Student: The target is the ubiquitin-like domain of mouse ubiquitin-associated domain-containing protein 1.

Target sequence: LRLHICAADGAEWLEEATEDTSVEKLKESCLKHGAHGSLEDPKNVTHHKLIHAASERVLSDSKTILEENIQDQDVLLLIKKRVPS

Starting minibinder: SLLRRIDRTIRALEAGDLRRAENLAENILERVLGRSVRDFRRNLRRYLHVKNRLVRLLLYFMRAVIILIRRRDSDGAIDTLRSIARVVRREQQ

Structure prediction before any mutation:
């Protein structure tokens, strides 16, 4: 599967995953691509959410791509917690 | 302006007024959609074809804000709105 990831900071990229990939693992991959030296939450996947745009669902970390019924080329929105300045 | 509307939405969320926040967020989305409201309601995949990056960001992430408000995730909605505002400020400078 190739999934379109859109982050609220304007970044967009493709993530490759299999149907057996967990949402948690997918979020980890997204955070590797979205990190530009900001390390306040480098290990805390729970501070980020993925929204499946077509179905308007917040994805559950414990479920797989298959279990969330995510299809190839689907758009996922990465929501990341703002760090107070 | 857009930034003022975003700020008002954040303030409503901080006050716990989820209904007001949802209405404000929907108004922002409607203004962004202007000419494309019907397309937004029918087919979210069409946003992949919107070439203006700021407009595409607004279409996706104002919808995300509304989803988060409906799920009573005020913190997530506020964080998303602040991220959007940051991008809007950079594009206006």
């Amino acid at each position: 599967l190739r999934l379109h990831i859109c982050a609220a900071d304007g970044a967009e990229w493709l993530e490759e995953a299999t149907e057996d990939t967990s949402v948690e693992k997918l979020k980890e991959s997204c955070l590797k691509h979205g990190a530009h030296g900001s390390l306040e939450d480098p290990k805390n996947v729970t501070h980020h959410k993925l929204i499946h745009a077509a179905s308007e669902r917040v994805l559950s970390d414990s479920k797989t791509i298959l279990e969330e019924n995510i299809q190839d080329q689907d758009v996922l929105l990465l929501i990341k917690k703002r760090v107070p300045s | 302006s857009l930034l003022r509307r975003i700020d008002r939405t954040i303030r409503a969320l901080e006050a716990g007024d989820l209904r007001r926040a949802e209405n404000l967020a929907e108004n922002i989305l409607e203004r962004v959609l202007g000419r494309s409201v019907r397309d937004f309601r029918r087919n979210l995949r069409r946003y992949l074809h919107v070439k203006n990056r700021l407009v595409r960001l607004l279409l996706y992430f104002m919808r995300a804000v509304i989803i988060l408000i409906r799920r009573r995730d005020s913190d997530g909605a506020i964080d998303t709105l602040r991220s959007i505002a940051r991008v809007v400020r950079r594009e206006q400078q």

Tutor: All structures and outcomes here are computed predictions, so real binding may differ.

Student: The binder's Ile67 rests against the target's Glu56. Is there any binding benefit from Ile67→Lys?

Tutor: None, it's a predicted liability, so the starting design remains our reference for comparison. Lysine might seem a natural partner for glutamate, but this mutant has no reliable modelled placement, so contacts can't explain the loss.

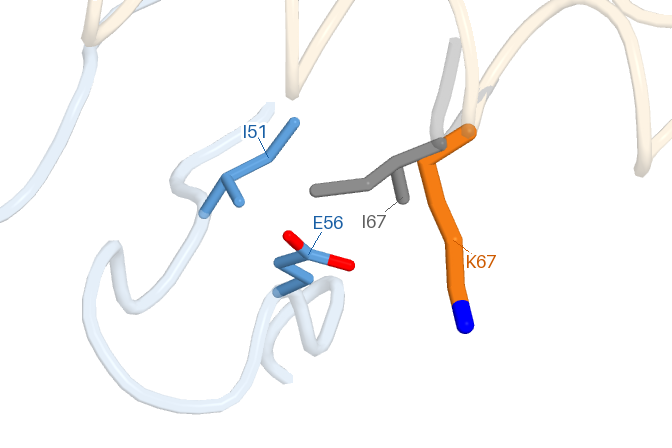
Ile67→Lys near target Ile51 and Glu56, with the old side chain gray, the new one orange and target residues blue. Each close-up shows one of several predicted models, with close polar atoms joined by dashes; a bond that most other predictions lack is treated as absent in the text.

Student: Binder Phe61, in helix 4, touches target Cys6, Ala7, Ala8, Leu77 and Ile79. Does Phe61→Met leave binding unchanged?

Tutor: No, predicted binding goes up, and this mutant becomes the reference. Methionine touches the same residues, and its flexible chain may fit this nonpolar patch better than a rigid ring. Contacts also come and go elsewhere, so the cause is uncertain.

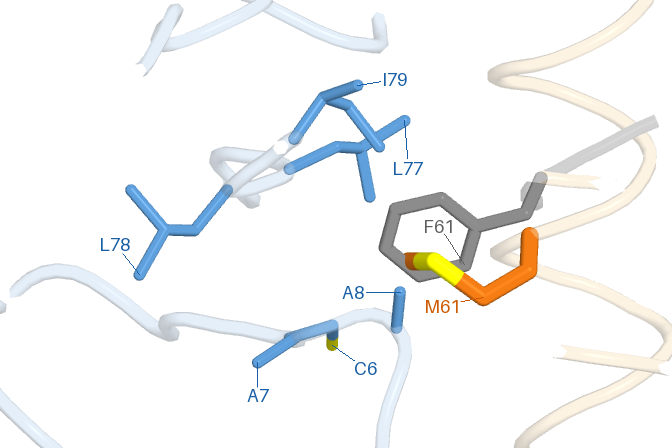
Phe61→Met beside target Cys6, Ala7, Ala8, Leu77 and Ile79.

Student: Binder Ile67 now lies against target Ile51 and Glu56. True or false: Ile67→Tyr makes a weaker binder.

Tutor: True, it is predicted to be weaker. No dependable bound arrangement emerges, so I can only suggest that the ring is too bulky here.

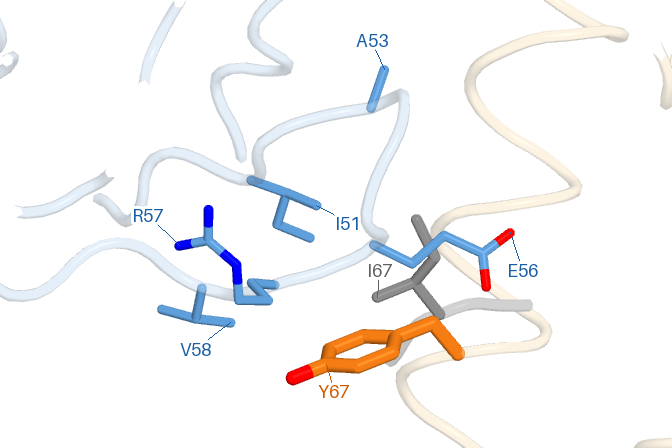
Ile67→Tyr with target Ile51, Glu56, Arg57 and Val58.

Student: Binder Arg56 forms a salt bridge with target Glu12. Does Arg56→Val weaken binding?

Tutor: Yes, in the prediction it does. Valine, short and uncharged, makes no lasting contact with the target, so the lost charge pair is the likely cost.

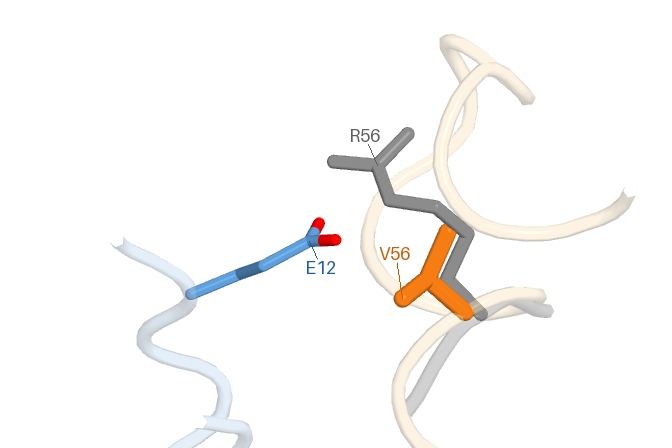
Arg56→Val opposite target Glu12.

Student: Thr80, in the binder's helix 5, only grazes target Ile79. Is Thr80→Trp deleterious to binding?

Tutor: No, it is predicted to be neutral, and the reference stands. Tryptophan reaches target Cys6, Ala7, Ala8 and Ile79, but the binder shifts and its Tyr60 leaves target Leu77. The gains and losses may cancel.

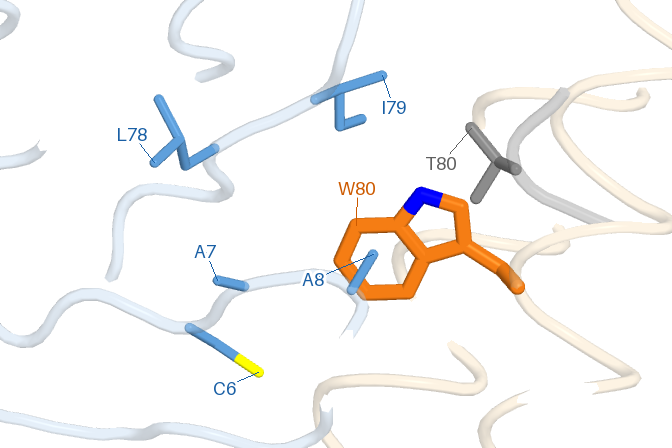
Thr80→Trp near target Cys6, Ala7, Ala8 and Ile79.

Student: Binder Met61 covers the patch around target Cys6, binder Ala64 meets target Leu77 and Ile79, and binder Asp79 touches target Arg82 and hydrogen-bonds to its backbone. Is a mutant with Met61→Val, Ala64→Met and Asp79→Gly worth synthesizing for tighter binding?

Tutor: No, it is expected to bind worse. Its position on the target is uncertain. Altered side-chain sizes could spoil the fit, and glycine could loosen helix 5, but no single substitution can be blamed.

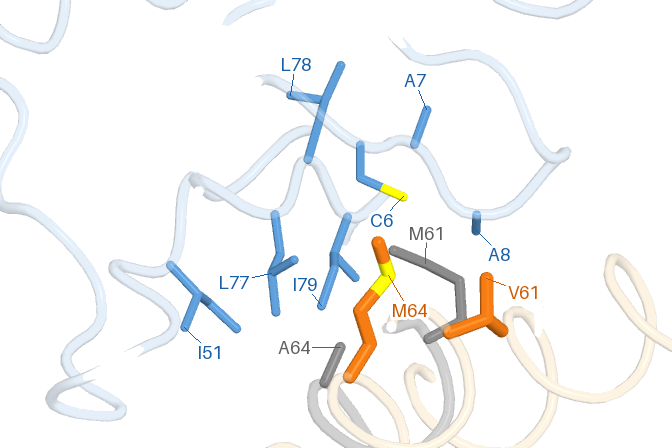
Met61→Val and Ala64→Met with target Cys6, Ala8, Ile51, Leu77 and Ile79.

Student: Binder Asp75 leans on target Arg82. Any binding benefit from Asp75→Phe?

Tutor: No benefit and no harm are predicted, so aspartate stays. The ring also lies against target Arg82, suggesting that this contact doesn't require a negative charge.

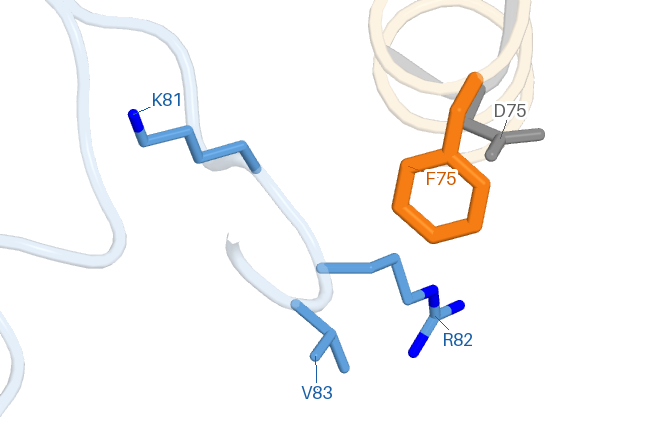
Asp75→Phe alongside target Lys81, Arg82 and Val83.

Student: Leu44, in the binder's helix 3, sits on the target's loop residues Ala53 and Ala54. Does Leu44→His leave binding unchanged?

Tutor: Yes, modelled binding is about the same, and leucine stays. Histidine only brushes those alanines, so close packing here seems to matter little.

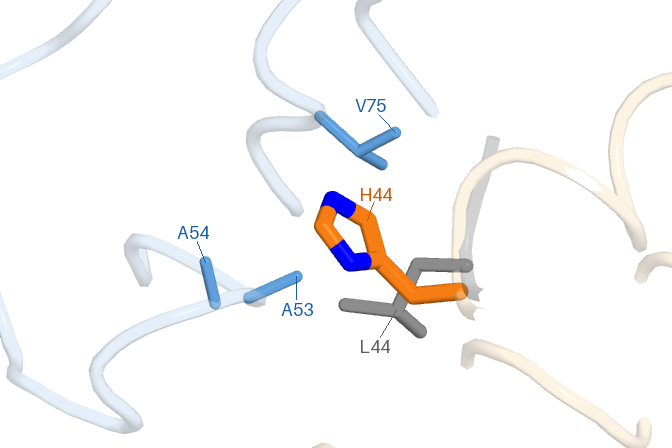
Leu44→His near target Ala53, Ala54 and Val75.

Student: Binder Met61 contacts the target's Cys6 patch, binder Ile67 meets target Ile51 and Glu56, and binder Arg71 touches target Val58. True or false: combining Met61→Trp, Ile67→Arg and Arg71→Tyr makes a weaker binder.

Tutor: True, predicted binding is far weaker. There is no trustworthy complex to inspect. Arginine at binder position 67 recalls the unfavorable lysine, and tryptophan may crowd its patch, but the effects can't be separated.

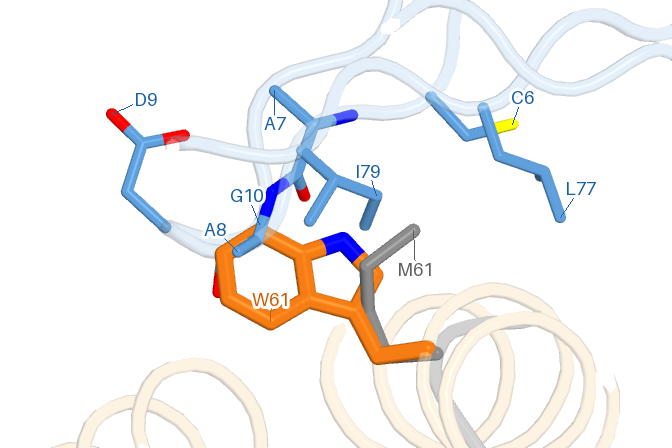
Met61→Trp, with the mutant laid onto the reference's pose, near target Cys6, Ala8, Leu77 and Ile79.

Student: Back to binder Leu44, on target Ala53 and Ala54. Does Leu44→Lys weaken binding?

Tutor: No, computed binding looks unaffected, and the reference is kept. Lysine touches target Ala54 and hydrogen-bonds to its backbone, perhaps making up for the packing that leucine provides.

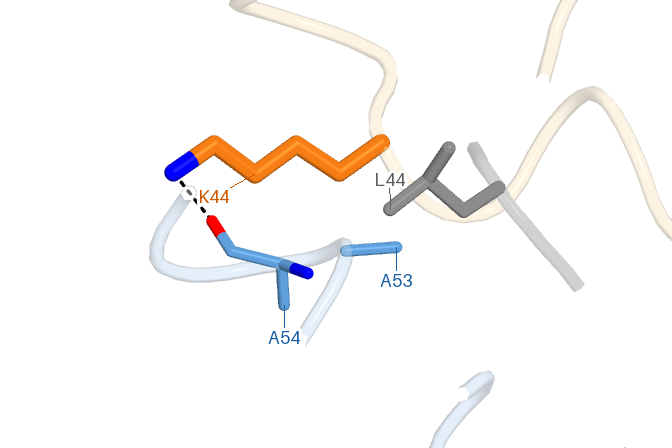
Leu44→Lys beside target Ala53 and Ala54.

Student: Gly76, in the binder's helix 5, has no consistent contact with the target. Is Gly76→Asp deleterious?

Tutor: No, it brings a large predicted advantage, and this mutant becomes the reference. Aspartate forms a salt bridge with target Lys49, fits against target Ile79 and Lys81, and hydrogen-bonds to the backbone of target Arg82. It probably fills unused space with a charge that suits this basic region, and replacing glycine may also steady the helix.

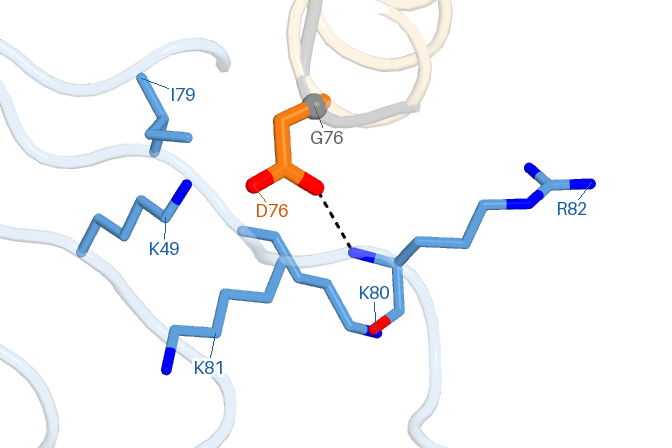
Gly76→Asp among target Lys49, Ile79, Lys81 and Arg82.

Student: Binder Ile67 still contacts target Ile51 and Glu56. Is the Ile67→Asn mutant worth synthesizing if I want tighter binding?

Tutor: No, it is predicted to bind far worse. Asparagine hydrogen-bonds to the backbone of target Glu56 but gives up the packing against it and target Ile51. A polar bond seems a poor exchange for that hydrophobic fit.

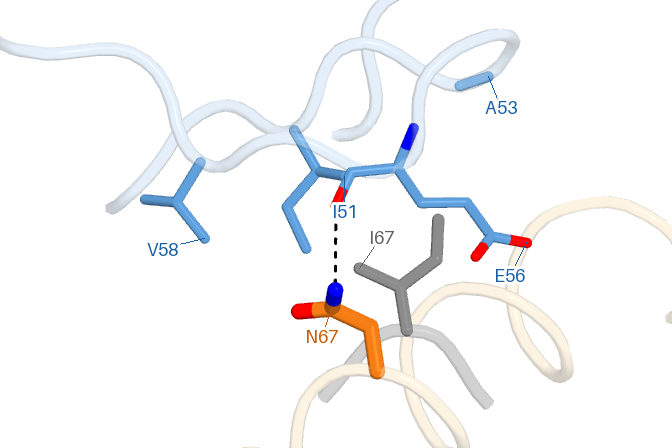
Ile67→Asn with target Ile51, Ala53, Glu56 and Val58.

Student: Binder Leu57, in helix 4, touches target Gly10. Any benefit from Leu57→Phe?

Tutor: Yes, a predicted benefit, making this the new reference. The ring spans target Ala8 and Gly10, whose small size probably leaves room for a broad, flat side chain. Elsewhere, binder Arg45 gains a salt bridge with target Asp74, which may contribute.

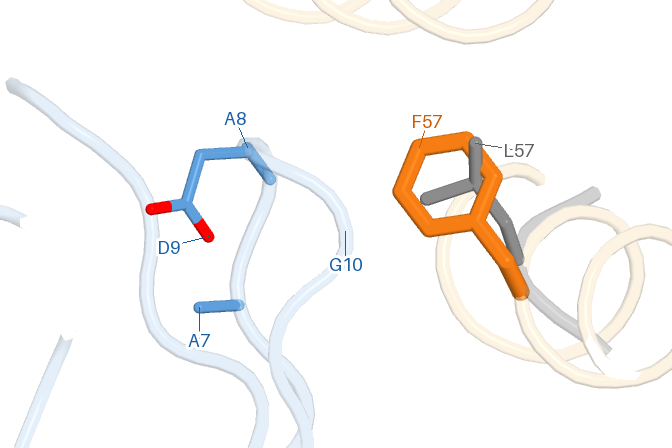
Leu57→Phe next to target Ala7, Ala8, Asp9 and Gly10.

Student: In this reference, with binder Ile67 against target Ile51 and Glu56, does Ile67→Tyr leave binding unchanged?

Tutor: No, predicted binding goes down sharply. Tyrosine keeps those partners, adds target Arg57 and Val58, and hydrogen-bonds to the latter's backbone. However, binder Arg63 loses its packing against target Ala53, and binder Ala64 leaves target Leu77. The ring may disturb its neighbors' fit, so touching more of the target needn't help.

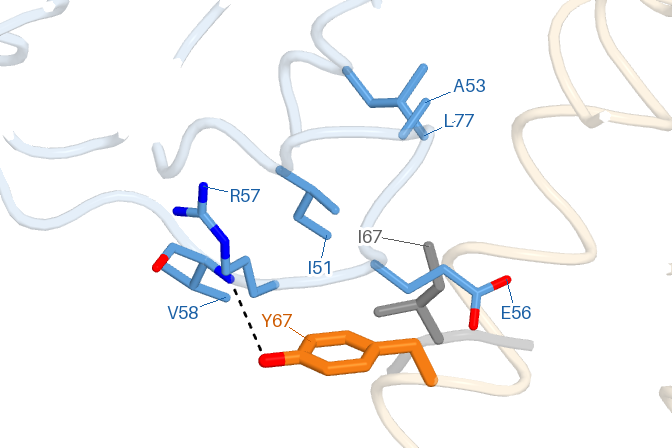
Ile67→Tyr amid target Ile51, Glu56, Arg57, Val58 and Leu77.

Student: Binder Asp79 lies against target Arg82. True or false: Asp79→Asn makes a weaker binder.

Tutor: False, it is predicted to be stronger and becomes the reference. Asparagine keeps that contact and adds a hydrogen bond to the backbone of target Lys80. Its amide can donate a hydrogen bond, unlike a charged aspartate, which plausibly explains the gain.

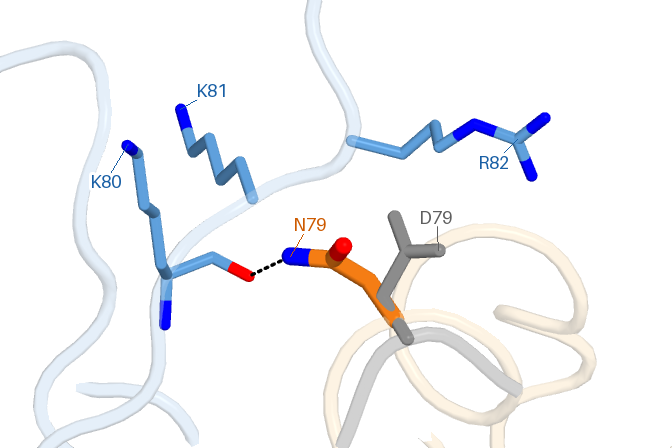
Asp79→Asn by target Lys80, Lys81 and Arg82.

Student: Binder Phe57 covers target Ala8 and Gly10. Binder Arg63 touches target Ala53 and Glu56, with a backbone hydrogen bond to the former and a salt bridge to the latter. Binder Glu91 has no stable target partner. Do Phe57→Tyr, Arg63→Trp and Glu91→Ala together weaken binding?

Tutor: No, they strengthen predicted binding, and all three enter the reference. Tyrosine keeps the ring's contacts and adds a hydrogen bond to the backbone of target Ala8. Tryptophan retains arginine's contacts except the salt bridge, while alanine still has no partner. Either ring might improve the fit, but the credit can't be assigned.

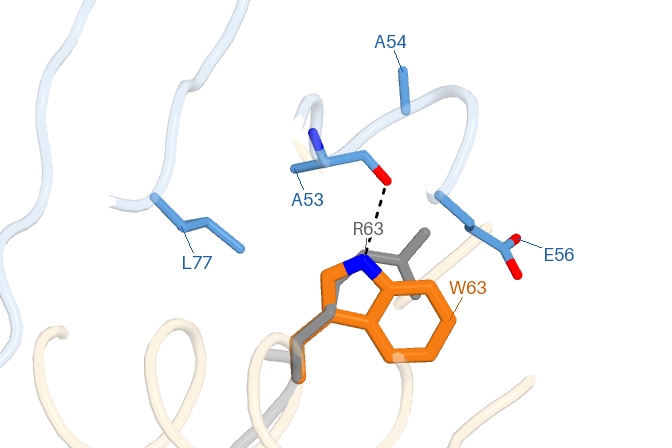
Arg63→Trp facing target Ala53, Ala54, Glu56 and Leu77.

Student: Binder Ala15 and Val55 make no persistent target contacts, while binder Met61 touches target Cys6, Ala7, Ala8 and Leu77. Is combining Ala15→Gly, Val55→Pro and Met61→Ile deleterious?

Tutor: No, it is computed to be neutral, so the reference stands. Isoleucine loses target Leu77 but keeps the rest, and neither glycine nor proline engages the target. Both tend to destabilize helices, so I wouldn't assume they are harmless to folding.

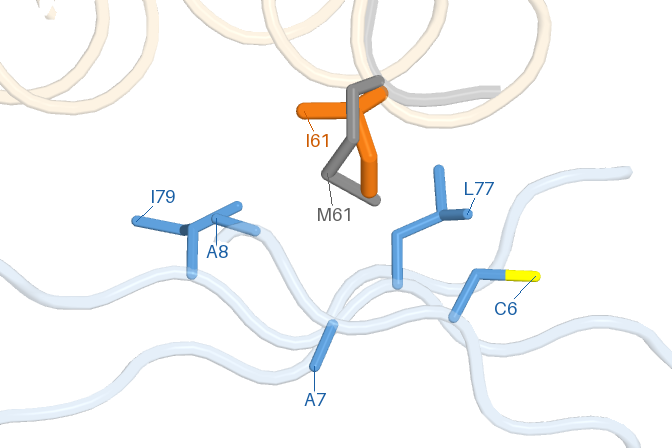
Met61→Ile with target Cys6, Ala7, Ala8, Leu77 and Ile79.

Student: Which design is best overall?

Tutor: The one carrying Leu57→Tyr, Phe61→Met, Arg63→Trp, Gly76→Asp, Asp79→Asn and Glu91→Ala. It is predicted to bind far better than the start, with a confidently modelled interface.

Its sequence: SLLRRIDRTIRALEAGDLRRAENLAENILERVLGRSVRDFRRNLRRYLHVKNRLVRYLLYMMWAVIILIRRRDSDDAINTLRSIARVVRRAQQ

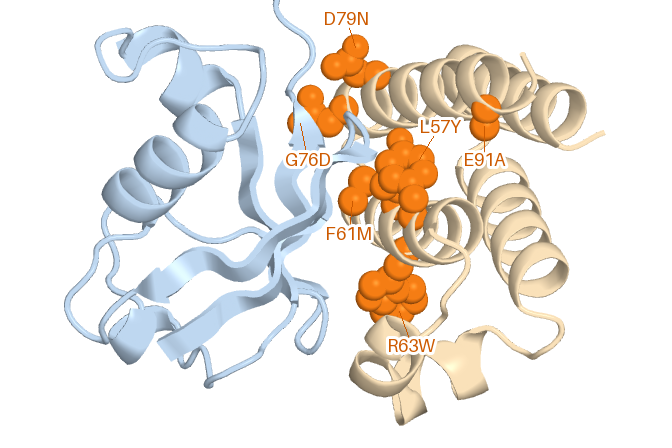
The whole final complex, with the target pale blue, the binder pale orange and side chains that differ from the start as orange spheres.

Student: So what does this target want from a binder?

Tutor: The predictions favor a helix 4 that lays hydrophobic side chains across the target's strands, around Cys6, Ile51 and Leu77. On the binder, that means isoleucine at 67, methionine over phenylalanine at 61, and an aromatic ring at 57. Tryptophan at 63 fits too, though it is judged only in combination.

Around that core, they favor well-placed polar groups: binder Asp76 by target Lys49, binder Arg56 by target Glu12, and binder Asn79 at the backbone of target Lys80. Binder positions 44, 75 and 80 tolerate the substitutions tried without predicted gain. Avoid stripping the charge from binder position 56, leaving 76 as glycine, or putting a charged, polar or bulky aromatic side chain at 67.